Nanobody variants against a bacterial carrier domain

The target, a carrier domain-containing protein from a Deltaproteobacteria bacterium: MPKDHVQQVVLKHLHRLIPETAAAPVRLDAPLNELGVDSLDLLDVTSHAMMELGVKLPRSEVSGIKRLQDIIDALDRAQNNPETSAQ

The starting nanobody (VHH): QVQLVESGGGLVQTGDSLRLSCAASGRTFSNYAMGWFRQAPGKERELVAAISWSGRSTYYADFAKGRFTISRDNAKNMLYLRMSSLKPEDTAVYYCAAIRFVGYDPDGVEADYWGQGTQVTVSS

Structure prediction before any mutation:
Amino acid sequence: MPKDHVQQVVLKHLHRLIPETAAAPVRLDAPLNELGVDSLDLLDVTSHAMMELGVKLPRSEVSGIKRLQDIIDALDRAQNNPETSAQ
Amino acid sequence: QVQLVESGGGLVQTGDSLRLSCAASGRTFSNYAMGWFRQAPGKERELVAAISWSGRSTYYADFAKGRFTISRDNAKNMLYLRMSSLKPEDTAVYYCAAIRFVGYDPDGVEADYWGQGTQVTVSS
Repeated sequence: MPKDHVQQVVLKHLHRLIPETAAAPVRLDAPLNELGVDSLDLLDVTSHAMMELGVKLPRSEVSGIKRLQDIIDALDRAQNNPETSAQ
Repeated sequence: QVQLVESGGGLVQTGDSLRLSCAASGRTFSNYAMGWFRQAPGKERELVAAISWSGRSTYYADFAKGRFTISRDNAKNMLYLRMSSLKPEDTAVYYCAAIRFVGYDPDGVEADYWGQGTQVTVSS
């Protein structure tokens, strides 16, 4: 799956959870806390994105997520190397 | 600094409802996800329910689904847990906590601040 698809899936779940983000372009480099996303919101978005994309993230990758770009990059890596991410 | 004070515990009968409250003070309450934990004698403390700062995301342990409702009022710095259809196995000390999830599953929950707890006892 191309990285643009990963981004679309992540943004879909962000917009579902925080509808305000759908009204304007979201900066992928903005810190998540500035978007009104706390760690439980992050868990919701990442869990749904992982399920839809059919991937799992190592816990070490999730603990380092600070920006939307970080989620997208982590999911893209896991999608491209599913044997490693399944552990 | 954040201080968390639970209230609303007590002795109730099987089938009763009870509402726990947690009053938070301090500037760091904003932007925290909040959770209720419980610990029965001889057991490990376990997450019951969690709610995001905005209130848009919630989590419930399997034993709580359909019976417990977490909510928060950020204007009053209050966290609530409404418990219904209470059972003797719900007997525990209930703790309010300001939490962070460091992963995509509930096992990655960390608490930065804890309350002192409120006892709930459910008689048969």

The site includes the target's loop residue D38, the helix beginning with S39, L40 and D41, and the nearby M50, R59 and V62. The binder's CDR2 starts out against L40 and D41, while its CDR3 stretches from S39 to R59. Numbering is sequential along each chain rather than by an antibody scheme. Every structure and binding effect here is a computed estimate, and nothing has been measured. Swaps are always in the binder, and each variant is built on and compared with the working design, the best so far.

1. Q: Could S57L+Y104W weaken the interaction with the target? A: Unlikely; it is predicted to strengthen it. In CDR2, leucine keeps serine's contact with target L40 and adds L17 and D44, although binder positions 52 and 57 both lose hydrogen bonds to target D41. In CDR3, tryptophan retains tyrosine's contacts with target M50, L57 and V62 and extends to L43, T46, S47, P58 and I65. More buried nonpolar surface may explain the gain, but neither swap can be credited separately. Both enter the working design.

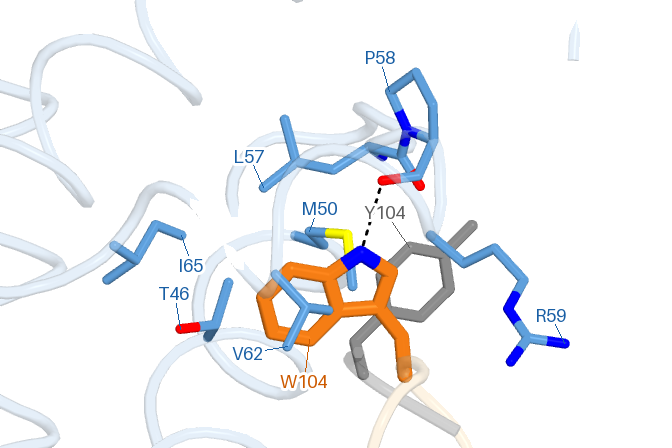
Y104W beside target M50, L57, V62 and I65, with the old side chain gray, the new one orange and target residues blue. In every panel, a dashed line is a polar contact in that particular model; the text counts only contacts that most of the models share.

2. Q: Suppose S52T+R56K were present. Would this become a poorer binder? A: Yes, a much poorer one by prediction, with no reliable placement on the target. Both positions are in CDR2: S52 rests on target L40, while R56 lies against target L17 and P19 and forms a salt bridge with E20. Threonine's extra methyl may crowd the interface, or lysine may lack arginine's reach and broad contact surface. Neither swap is kept.

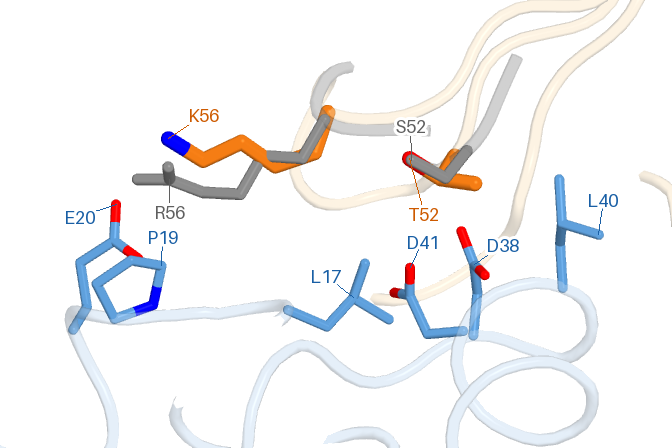
S52T+R56K with target L17, P19, E20, L40 and D41.

3. Q: Were the binder to carry W104F, how would it fare against the working design? A: Likely on par. Phenylalanine still meets target T46, M50, L57, V62 and I65, but gives up the L43 contact and tryptophan's hydrogen bonds. Elsewhere, binder D105 gains a salt bridge to target R59 as binder V102 loses its backbone bond to it. Tryptophan's particular contacts appear dispensable, though with no gain W104 stays.

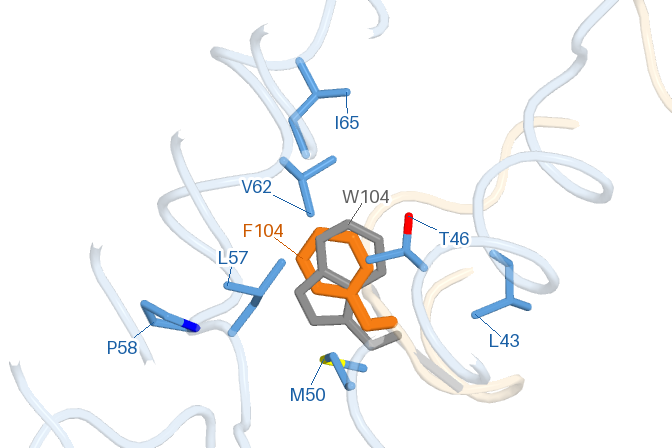
W104F among target L43, T46, M50, L57, V62 and I65.

4. Q: Characterise the binding outcome of S54A+F101N. A: Severely impaired binding is predicted, and the complex becomes uncertain. S54 in CDR2 only grazes target D41, whereas F101 in CDR3 covers target S39, L40 and L43 and bonds to S39 through its backbone. Replacing that ring with a small polar amide is the likelier cause, although the swaps are not separated. Both are dropped.

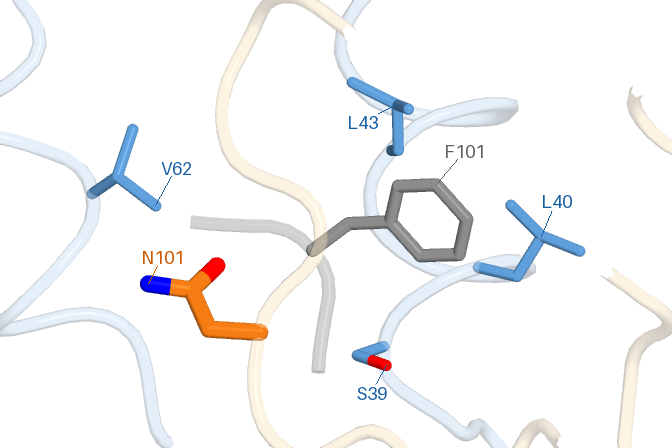
F101N near target S39, L40, L43 and V62.

5. Q: Quick sanity check on S52D+I99R: gain, loss, or wash? A: A large predicted loss, with no trustworthy binding arrangement. Binder S52 touches target L40, and I99 in CDR3 brushes target S39. Aspartate would bring negative charge close to the target's D38 and D41, while arginine would put a long, charged chain beside S39. Either could be responsible, and the working design stands.

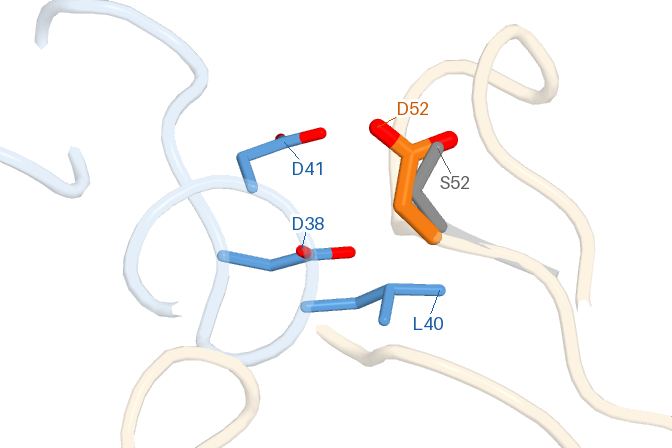
S52D laid onto the earlier design's pose, with target D38, L40 and D41.

6. Q: Does Y32P leave binding unchanged? A: Yes, roughly unchanged in the prediction. This CDR1 position has only a glancing contact with target D38 as either tyrosine or proline, so the ring seems to contribute little. Binder W53 loses its contact with target G36 at no evident cost. Y32 is retained.

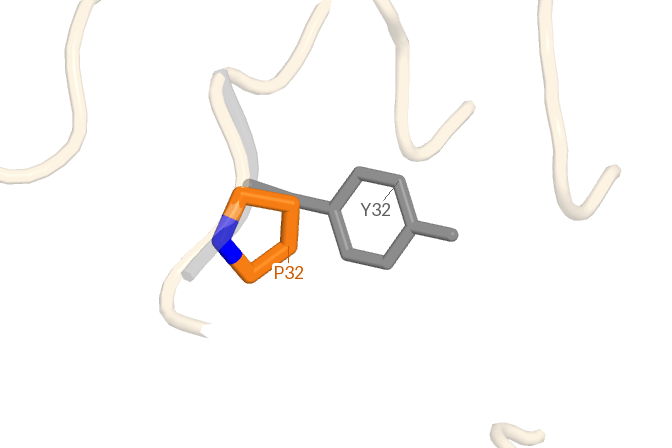
Y32P, with no target residue near enough to be drawn.

7. Q: Could S52E weaken the interaction with the target? A: Yes, it likely weakens it greatly, and no dependable pose emerges. This time the CDR2 serine against target L40 is changed alone. Glutamate is both larger and negatively charged, so crowding and repulsion from target D38 and D41 are plausible causes. Crowding could also account for the earlier threonine variant. S52 stays.

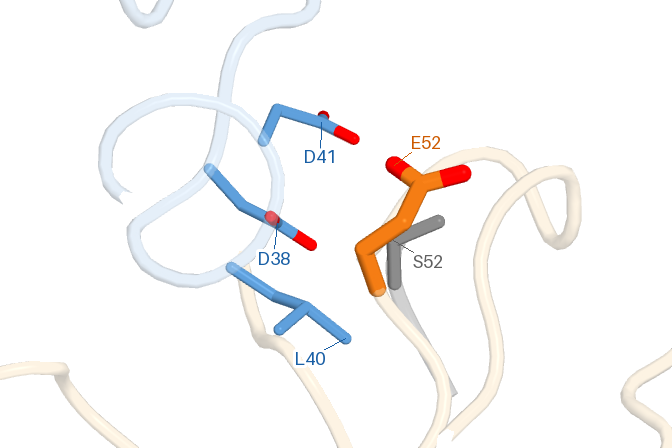
S52E overlaid on the earlier design's pose beside target D38, L40 and D41.

8. Q: Suppose V102D+G103K were present. Would this become a poorer binder? A: Yes, it is expected to be far poorer, with its position on the target unresolved. In CDR3, V102 makes a backbone hydrogen bond to target R59, and G103 skims target L43, R59 and V62. Charges may be costly on this partly nonpolar surface, and lysine could repel R59 or prevent a bend that glycine allows. Neither swap carries forward.

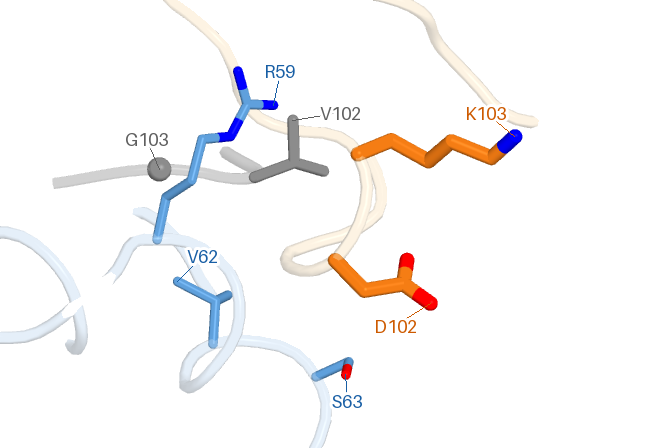
V102D+G103K placed on the earlier design's pose, with target R59, V62 and S63.

9. Q: Were the binder to carry G108D, how would it fare against the working design? A: Likely better. Glycine at this CDR3 position has no lasting contact, whereas aspartate lies against target R59 and forms a salt bridge with it. The interface also shifts: binder F101 leaves target S39 and L40 for R59 and V62, and binder A33 meets target D38. Pairing an acid with the arginine plausibly drives the gain, perhaps helped by that rearrangement. D108 joins the working design.

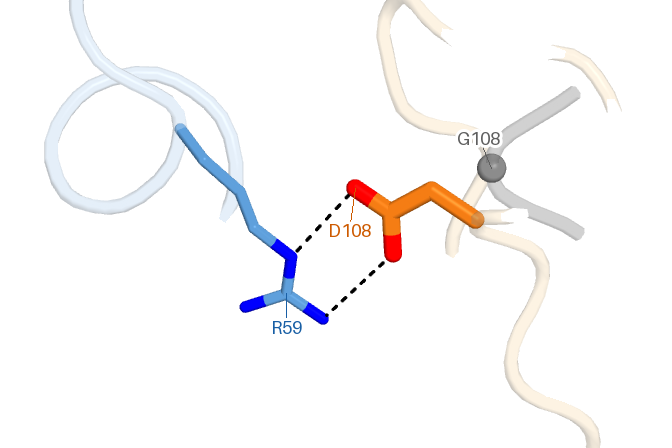
G108D beside target R59.

10. Q: Characterise the binding outcome of R100A. A: Essentially unchanged binding is predicted. Arginine and alanine at this CDR3 position each make only marginal contact with target S39. The long, positive side chain apparently does little at the interface, despite the acidic residues on the target. Removing it brings no advantage, so R100 remains.

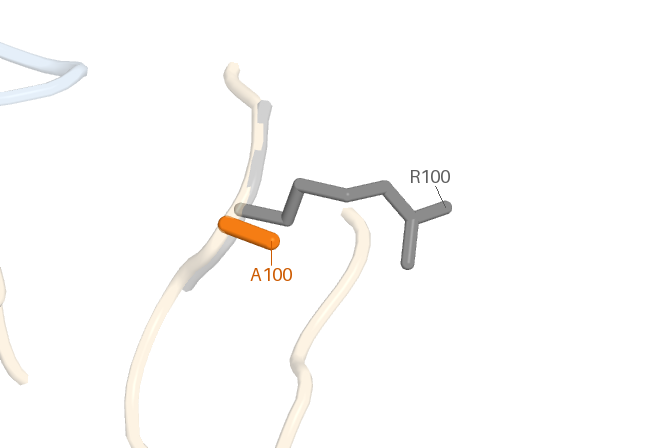
R100A, with no target residue within drawing range.

11. Q: Quick sanity check on L57F+E110D: gain, loss, or wash? A: A heavy computed loss, leaving no convincing complex. Binder L57 fits against target L17, L40 and D44, and E110 in CDR3 forms a salt bridge with target R59. A rigid aromatic ring may not fit where leucine does, while the shorter aspartate may fall short of the arginine. The blame cannot be divided, and both swaps are discarded.

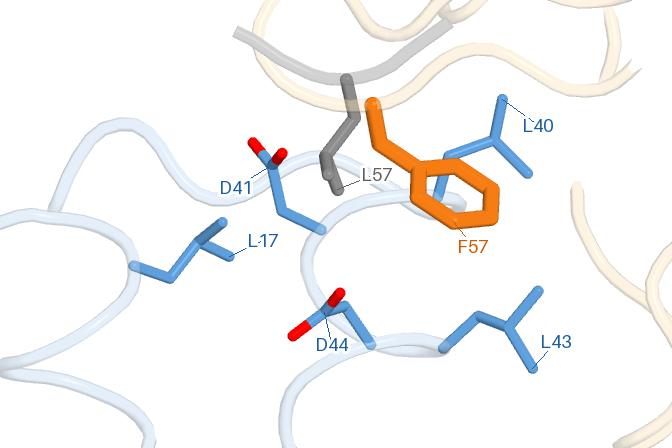
L57F near target L17, L40, D41, L43 and D44.

12. Q: Does I99L+W104E leave binding unchanged? A: No, predicted binding goes up. In CDR3, position 99 moves from brushing target S39 to making a backbone hydrogen bond with it, and binder A33 gains a backbone bond to target D38. Glutamate at 104, however, gives up tryptophan's extensive packing and only grazes target L43, S47 and M50. The new backbone bonds may outweigh that loss, but the contacts do not fully explain the gain or say which swap earns it. Both are adopted.

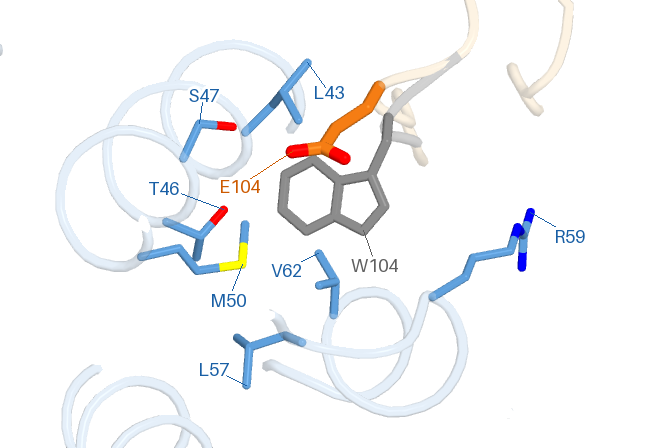
W104E with target L43, S47, M50, L57 and V62.

13. Q: Could L99W weaken the interaction with the target? A: Yes, it likely weakens it sharply, and the binder no longer has a reliable placement. L99 bonds to target S39 through its backbone, which tryptophan could in principle do too. The bulky ring may therefore act by displacing CDR3 or holding it away from the target. L99 is kept.

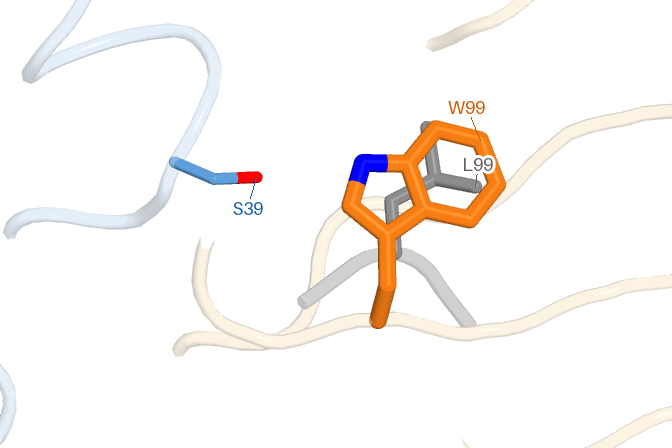
L99W next to target S39.

14. Q: Suppose L57Y+L99M were present. Would this become a poorer binder? A: Yes, far poorer in the prediction, with no settled pose. The swaps replace the CDR2 leucine against target L17, L40 and D44 and the CDR3 leucine bonded to target S39. Tyrosine may be too bulky, as suspected for phenylalanine, and flexible methionine may support the loop less well. Neither is tested alone, and both leucines stay.

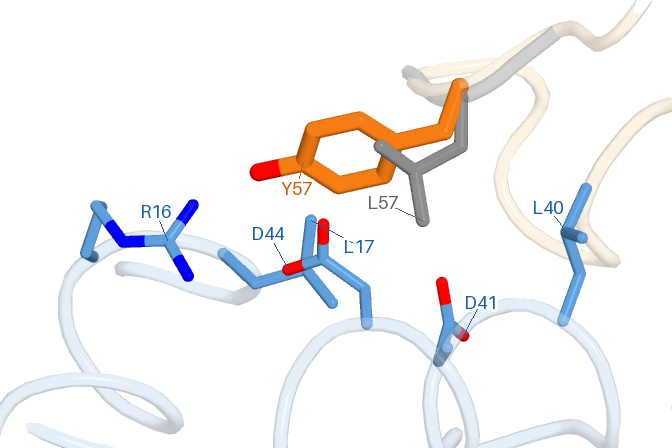
L57Y laid onto the earlier design's pose, with target R16, L17, L40, D41 and D44.

15. Q: Were the binder to carry W53N, how would it fare against the working design? A: Likely better. This CDR2 tryptophan lies against target G36 and D38 and makes a backbone hydrogen bond to D38. Asparagine preserves the D38 contacts and hydrogen-bonds to the backbone of G36, while binder R56 gains contact with target L17 and I18. A compact amide seems to suit this polar loop better than a large ring. N53 enters the working design.

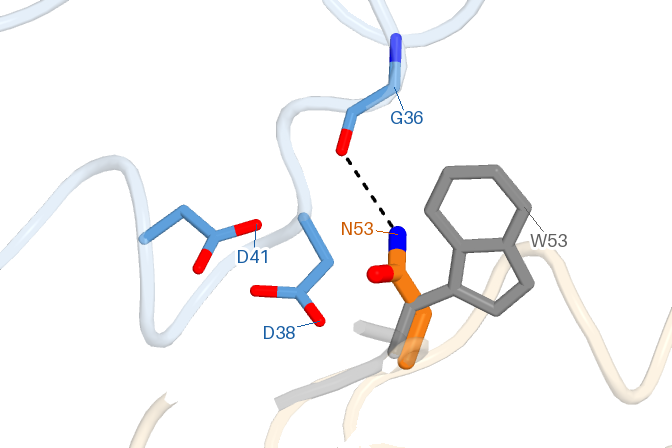
W53N beside target G36, D38 and D41.

16. Q: Characterise the binding outcome of S52Y+E110D. A: Greatly impaired binding is expected, and the docking is uncertain. Binder S52 now sits lightly against target D38, L40 and D41, perhaps with too little room for tyrosine. E110D again shortens an acid paired with target R59. It appears in two poor variants but never alone, so its own cost remains unknown. Neither swap is retained.

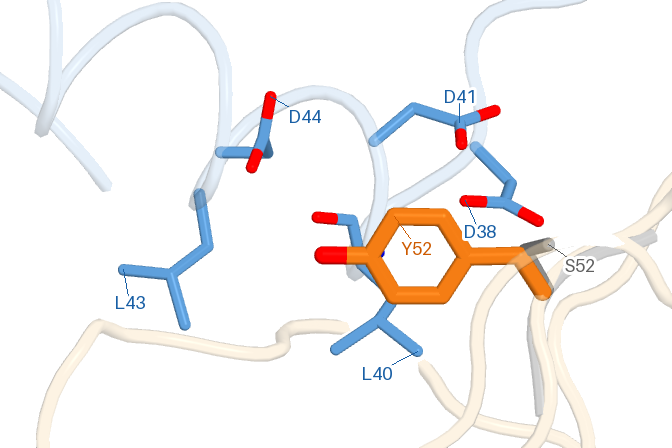
S52Y overlaid on the earlier design's pose among target D38, L40, D41, L43 and D44.

17. Q: Quick sanity check on A33I+N53Q: gain, loss, or wash? A: A large modelled loss, without a credible pose. A33 in CDR1 and N53 in CDR2 both lie against target D38 and bond to it through their backbones. Isoleucine may prevent that close approach, or glutamine's extra length may spoil the bond to target G36. Size alone is a weak explanation at 53, where earlier designs accommodate tryptophan. The working design is unchanged.

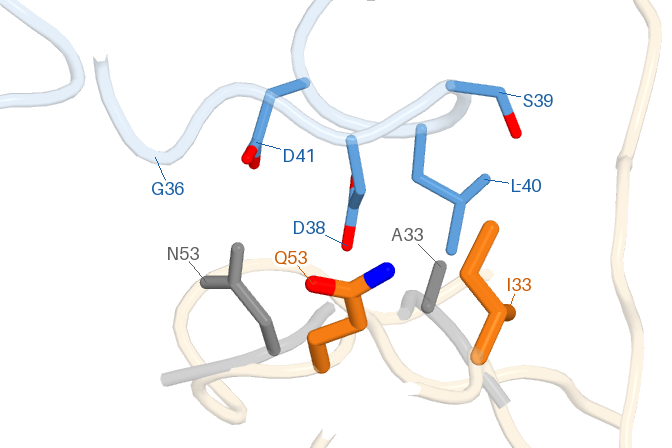
A33I+N53Q with target G36, D38, S39, L40 and D41.

18. Q: Does L57S leave binding unchanged? A: No, predicted binding goes down steeply, and no reliable pose remains. Serine is too short to reproduce the binder leucine's packing against target L17, L40 and D44. The starting design does dock with serine here, so the reliance on leucine probably reflects the other changes made since. L57 stays.

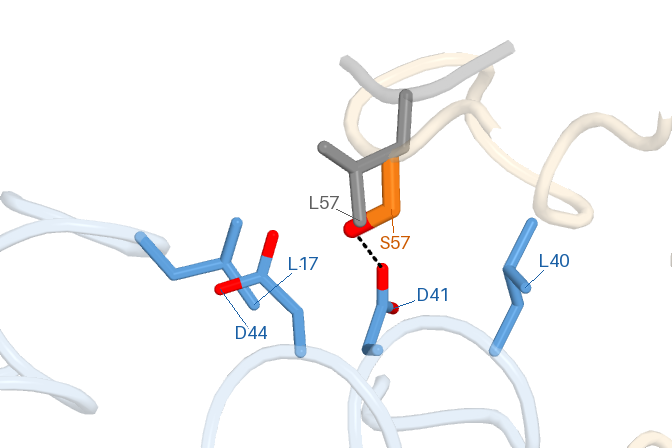
L57S near target L17, L40, D41 and D44.

The best design overall is variant 15, carrying W53N+S57L+I99L+Y104E+G108D. It is predicted to bind far better than the start, with moderate confidence in the modelled interface.

Its sequence: QVQLVESGGGLVQTGDSLRLSCAASGRTFSNYAMGWFRQAPGKERELVAAISNSGRLTYYADFAKGRFTISRDNAKNMLYLRMSSLKPEDTAVYYCAALRFVGEDPDDVEADYWGQGTQVTVSS

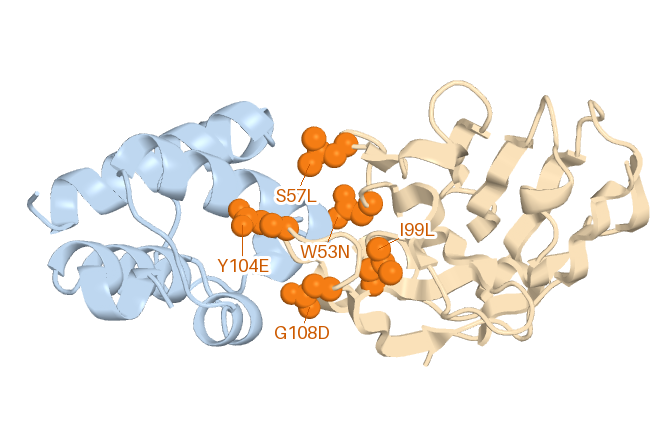
The whole final complex, with the target pale blue, the binder pale orange and side chains that differ from the start as orange spheres.

What does this target want from a binder? Around its G36, D38 and S39, the predictions favor close hydrogen bonding, largely through backbone, from a small A33, a polar N53 and L99. On its nonpolar surface they favor leucine at binder position 57 against target L17 and L40, with binder V102 over target L40 and L43 and binder F101 against target R59, V62 and S63.

They also favor complementary charges: binder D108 and E110 both pair with target R59, and binder R56 pairs with target D41 while resting on L17 and I18. Binder position 104 need not be aromatic, and in the final model its glutamate hydrogen-bonds to target S47 and forms a salt bridge with target K56. Binder positions 32 and 100 appear to contribute little.

The clearest swaps to avoid are S52E, L99W and L57S, each strongly disfavored on its own in the predictions. Paired swaps suggest, less firmly, avoiding any enlargement of binder S52 or A33, aromatic rings at 57, a polar replacement for F101, charges at 102 and 103, and a shorter acid at 110.